User: The target is a DNA-binding, helix-turn-helix domain protein from a viral metagenome, possibly just one domain of it: MRTVQNDRKIKLIEKRLKRIEEMIDLLPTVTSFDLKQLELIDKKILNVLHVKGTDGATTTEIADNLGYEDPEGSGRVTVYRRLKRIERVTSRAKGLPFVITESRRWFLNFDDYDFRIKDDVLEKIE
The starting nanobody, numbered sequentially along its chain, is: QVQLVESGGGSVQAGGSLRLSCAASGTLSDFTLIGWFRQAPGKEREGVAALNTVTDRTYYADSVKGRFTVSLDNAKNTVYLQMNSLKPEDTALYYCAAIHFVPRNILDAEGFKYWGQGTQVTVSA
Where do they meet?

Reply: The target offers a helical surface around Lys44, Asn47 and Val51, a helix end and loop from Asn65 to Glu69, and a stretch from Asp119 to Val121. The nanobody's CDR1 sits by Lys44, CDR2 reaches from there to Glu69, and CDR3 touches Val51, Asn65 and Asp120. Every structure and effect on binding here is a computed estimate, and nothing is measured.

User: What does Thr32Asn do in CDR1?

Reply: Predicted affinity rises, and this mutant becomes the baseline. Thr32 rests against the target's Leu66, whereas Asn32 lies along target Lys44 and hydrogen bonds to its backbone and to Asn47. The longer amide plausibly reaches polar partners that threonine misses. The pose also shifts, and CDR2 loses contact with the target's Tyr68, so the effect may not be purely local.

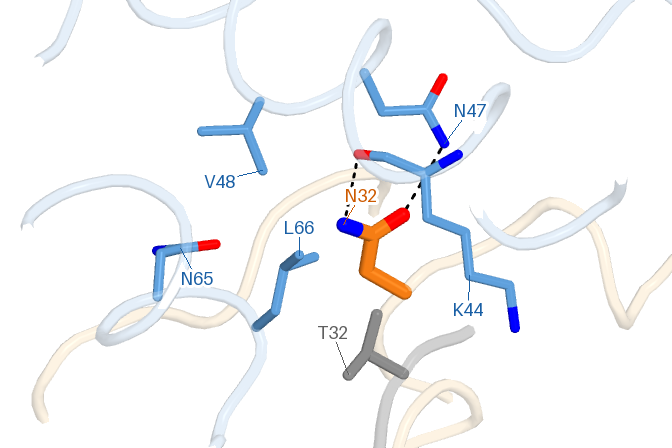
Thr32Asn near target Lys44, Asn47 and Leu66, with the old side chain gray, the new one orange and target residues blue. These views use one predicted model apiece and draw its polar contacts as dashes; a bond that most other predictions lack is treated as absent in the text.

User: What about Asn32Asp + His100Phe + Tyr114Arg?

Reply: Predicted affinity falls sharply, and no reliable pose emerges. The swaps alter Asn32's hydrogen-bonding amide and the CDR3 side chains touching target Asn47 (His100) and Glu123 (Tyr114). The blame cannot be divided from this mutant.

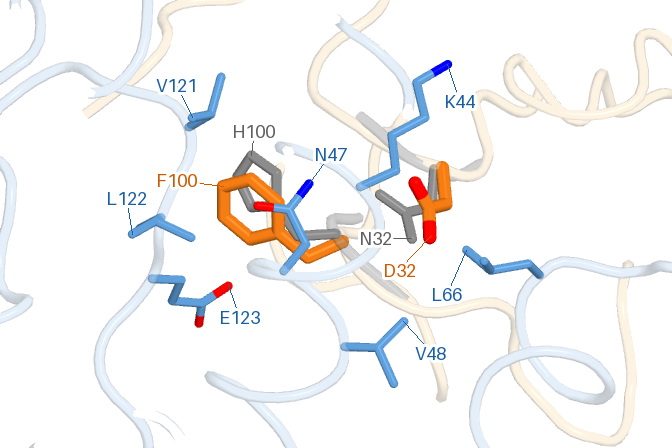
His100Phe and Asn32Asp overlaid on the baseline pose, near target Lys44, Asn47 and Val121.

User: And Thr27Gln + Thr53Lys + Phe101Lys?

Reply: Predicted affinity is far lower, with the nanobody's placement uncertain. Thr27 has no steady partner, but Thr53 hydrogen bonds to the target's Lys44, and Phe101 covers its Val48, Val51 and Asn65. Positive charges beside a lysine and on a greasy patch could both hurt, though neither is tested alone.

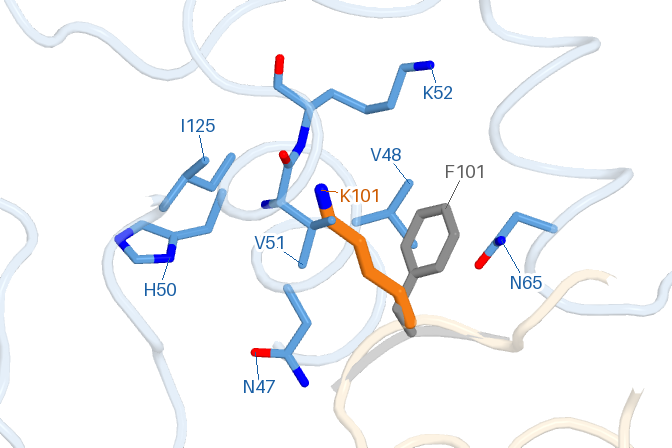
Phe101Lys overlaid on the baseline pose, near target Val48, Val51 and Asn65.

User: How does Tyr114His fare?

Reply: There is a steep fall in predicted affinity, and no dependable complex. Tyr114 leans on the target's Glu123, which a shorter ring may fail to reach in this baseline.

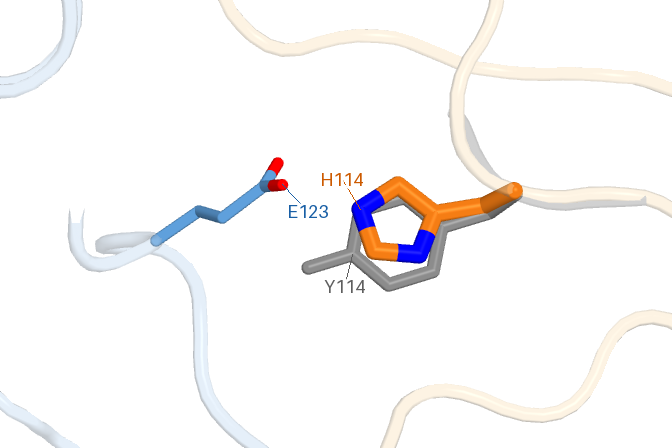
Tyr114His overlaid on the baseline pose, beside target Glu123.

User: What happens with Phe101Val?

Reply: Predicted affinity again falls a long way, leaving the pose unresolved. Valine is hydrophobic too, but it probably covers less of the target's Val48, Val51 and Asn65 than the ring does, and nothing here compensates.

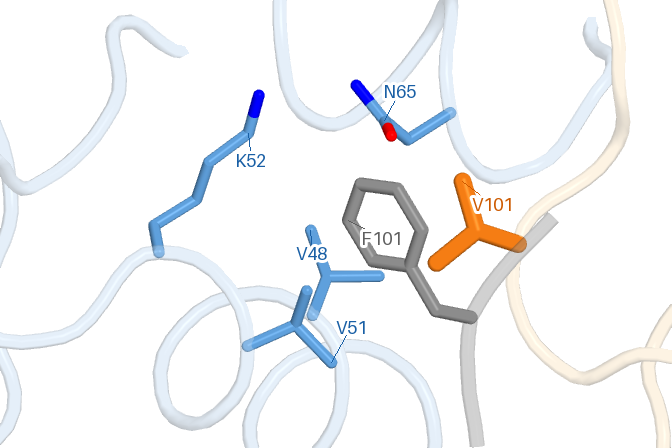
Phe101Val near target Val48, Val51 and Asn65.

User: And Asp30Leu, in CDR1?

Reply: Predicted affinity is much lower, without a trustworthy pose. Asp30 makes a backbone hydrogen bond with the target's Asn47. Leucine could in principle keep that, so the contacts don't explain the loss.

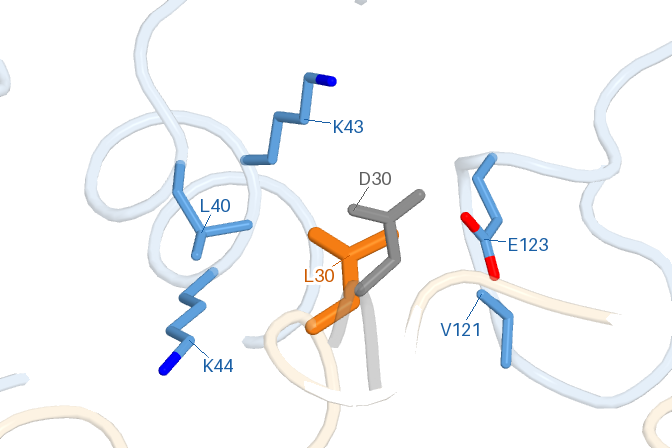
Asp30Leu near target Leu40, Lys43 and Val121.

User: What does Thr55Ile do in CDR2?

Reply: Predicted affinity is essentially unchanged, so the baseline keeps threonine. Both side chains sit against the target's Gly67, which suggests that the hydroxyl matters little and that the extra bulk finds nothing more to touch.

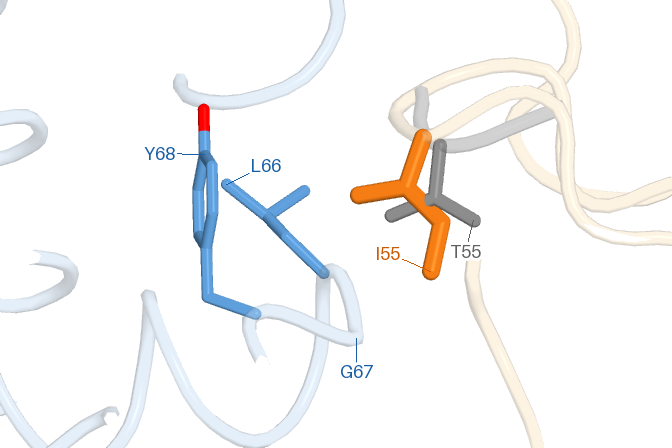
Thr55Ile beside target Leu66, Gly67 and Tyr68.

User: What about Asp30Leu + Phe101Val + Tyr114His?

Reply: Predicted affinity rises greatly, although each swap alone lowers it sharply, and all three enter the baseline. Leu30 trades the bond with target Asn47 for a nest formed by Leu40, Lys43, Val121 and Glu123, whose carbon-rich parts suit leucine. Val101 keeps target Val51 and Asn65 but gives up Val48, and His114 moves from target Glu123 to Asp120.

Elsewhere, the nanobody's Thr27 gains a hydrogen bond to target Glu123, Val54 and Thr55 regain target Tyr68, and Asn32 loses its hydrogen bonds. Perhaps the smaller CDR3 side chains let leucine settle in, but no single swap can take the credit.

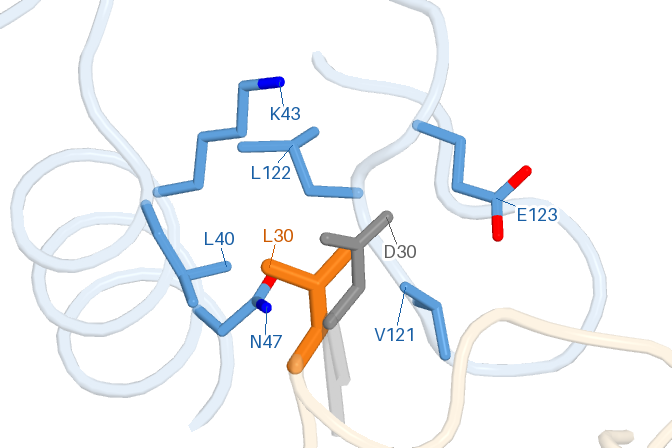
Asp30Leu among target Leu40, Lys43, Val121 and Glu123.

User: What does Leu30Ser do from there?

Reply: Predicted affinity falls heavily, and the docking becomes uncertain. Serine is small and polar, and presumably cannot fill the space between the target's Leu40, Lys43 and Val121. This baseline appears to depend on the leucine.

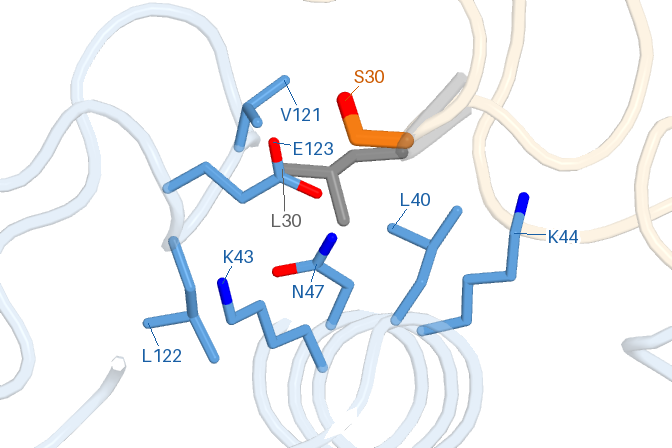
Leu30Ser near target Leu40, Lys43 and Val121.

User: And Ile34Leu?

Reply: Predicted affinity is higher, and Leu34 joins the baseline. Neither side chain at this CDR1 position steadily touches the target, and the hydrogen bond from nanobody Thr27 to target Glu123 disappears. The contacts don't account for the gain, though better packing within the nanobody is a possibility.

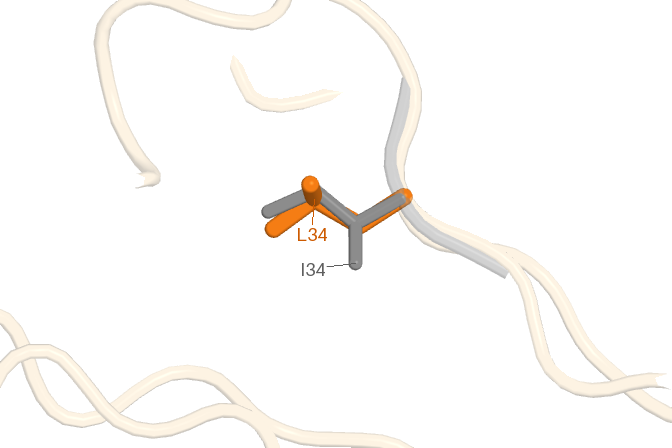
Ile34Leu, with no target residue close enough to be drawn.

User: How about Asn52Asp + Thr55Leu + Arg57Lys in CDR2?

Reply: This mutant has far lower predicted affinity and no settled pose. In the baseline, Asn52 hydrogen bonds to the backbone of target Leu66, Thr55 touches target Tyr68, and Arg57 forms a salt bridge with target Glu69. Aspartate lacks the amide's hydrogen-bond donor and lysine has less reach than arginine, but their separate effects are unknown.

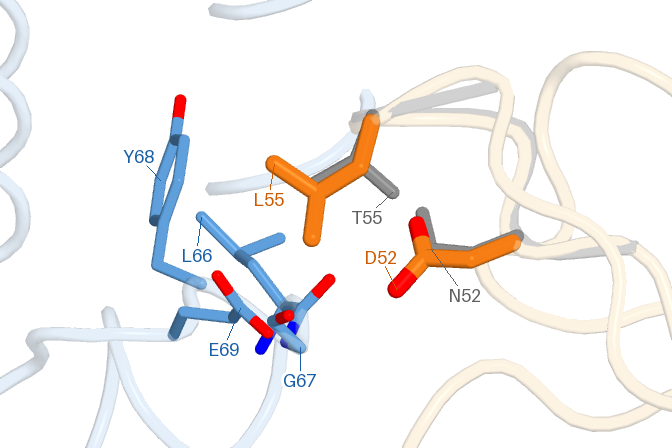
Thr55Leu and Asn52Asp overlaid on the baseline pose, along target Leu66 to Glu69.

User: And Gly26Pro + Asn32Tyr + Thr55Glu?

Reply: Predicted affinity falls a great deal, with no clear binding geometry. Gly26 only grazes the target's Asp119, while Asn32 lies against its Lys44 and Thr55 against its Tyr68. Proline might constrain CDR1, tyrosine might crowd the helix, or glutamate might be repelled by target Glu69. This mutant cannot tell these apart.

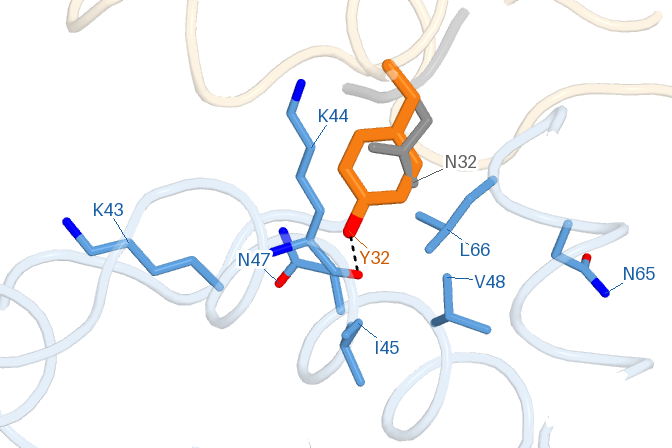
Asn32Tyr near target Lys44, Asn47 and Leu66.

User: What does Phe31His do?

Reply: Predicted affinity is lower. Phe31 in CDR1 presses against the target's Asp120 and Val121, whereas histidine only brushes them and Asp119. The nanobody's His114 also loses its hydrogen bond and packing with target Asp120. The larger, greasier ring seems to hold this corner together better.

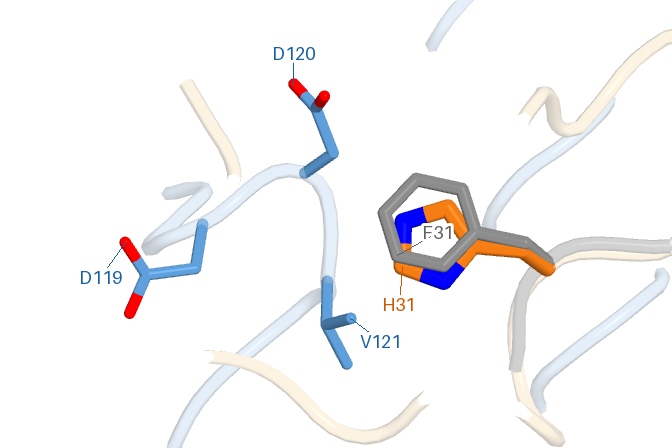
Phe31His beside target Asp119, Asp120 and Val121.

User: What about Thr53Val?

Reply: Predicted affinity falls steeply, and the pose is no longer dependable. Thr53 hydrogen bonds to the target's Lys44 through both backbone and side chain. Valine has nearly the same shape but no hydroxyl, which points to that group as the important one. The lysine tried here earlier lacks it too.

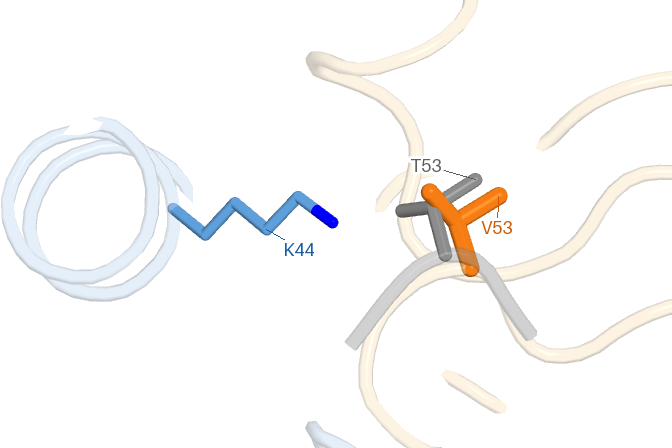
Thr53Val beside target Lys44.

User: And Asn32Asp by itself?

Reply: Predicted affinity is much lower, and no convincing complex forms. Asn32 now simply lies against the target's Lys44, so an acid might look attractive, and the contacts don't explain the result. One possibility is that a charge is too costly to bury here, where neutral threonine and asparagine both allow a pose.

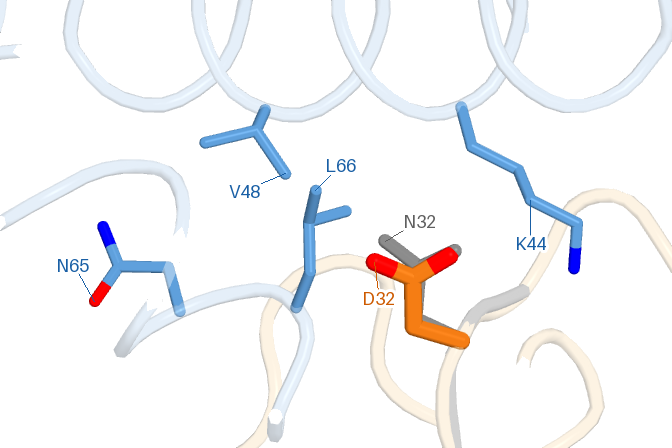
Asn32Asp overlaid on the baseline pose, near target Lys44, Val48 and Leu66.

User: What happens with Gly26Ile?

Reply: A large fall in predicted affinity follows. Glycine's faint contact with the target's Asp119 goes, and isoleucine finds no steady partner. The nanobody's framework also lets go: Ser25 loses its hydrogen bond to target Asp119, and Val2 its backbone hydrogen bond and packing with target Asp120. Glycine probably permits a backbone shape that positions these residues.

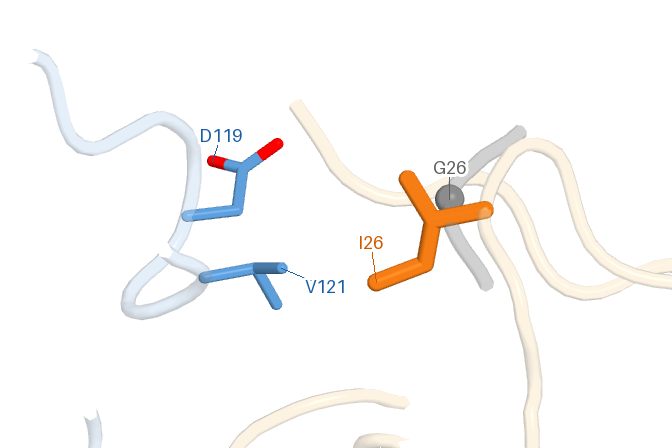
Gly26Ile near target Asp119 and Val121.

User: Which design comes out best overall?

Reply: The baseline carrying Asp30Leu + Thr32Asn + Ile34Leu + Phe101Val + Tyr114His has far higher predicted affinity than the start, and its interface is modelled with confidence. Its sequence is: QVQLVESGGGSVQAGGSLRLSCAASGTLSLFNLLGWFRQAPGKEREGVAALNTVTDRTYYADSVKGRFTVSLDNAKNTVYLQMNSLKPEDTALYYCAAIHVVPRNILDAEGFKHWGQGTQVTVSA

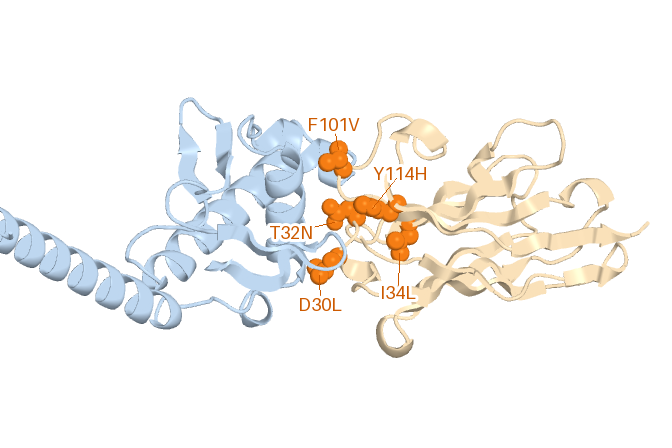
The whole final complex, with the target pale blue, the nanobody pale orange and the side chains that differ from the start as orange spheres.

User: So what does this target want from a binder?

Reply: The predictions favor hydrophobic side chains at nanobody positions 30 and 31, with leucine against target Leu40, Lys43 and Val121, and phenylalanine against Asp120 and Val121. Around the target's Lys44 they favor neutral polar groups, namely the hydroxyl of Thr53 and the amide of Asn32. At the target's Asp119 and Asp120, they favor hydrogen bonds from Val2, Ser25, His100 and His114, with a flexible Gly26 nearby. Leu34 is preferred without any steady target contact.

Val101 covers target Val51, while the nanobody's Asn52, Val54, Arg57 and Val102 hold the target from Asn65 to Glu69, though none of these four is tested alone. Position 55 tolerates isoleucine, at least in an earlier baseline.

The predictions argue against serine at nanobody position 30, histidine at 31, aspartate at 32, valine at 53 and isoleucine at 26. They also favor keeping Leu30, Val101 and His114 together, since each lowers predicted affinity when introduced alone and the set raises it greatly.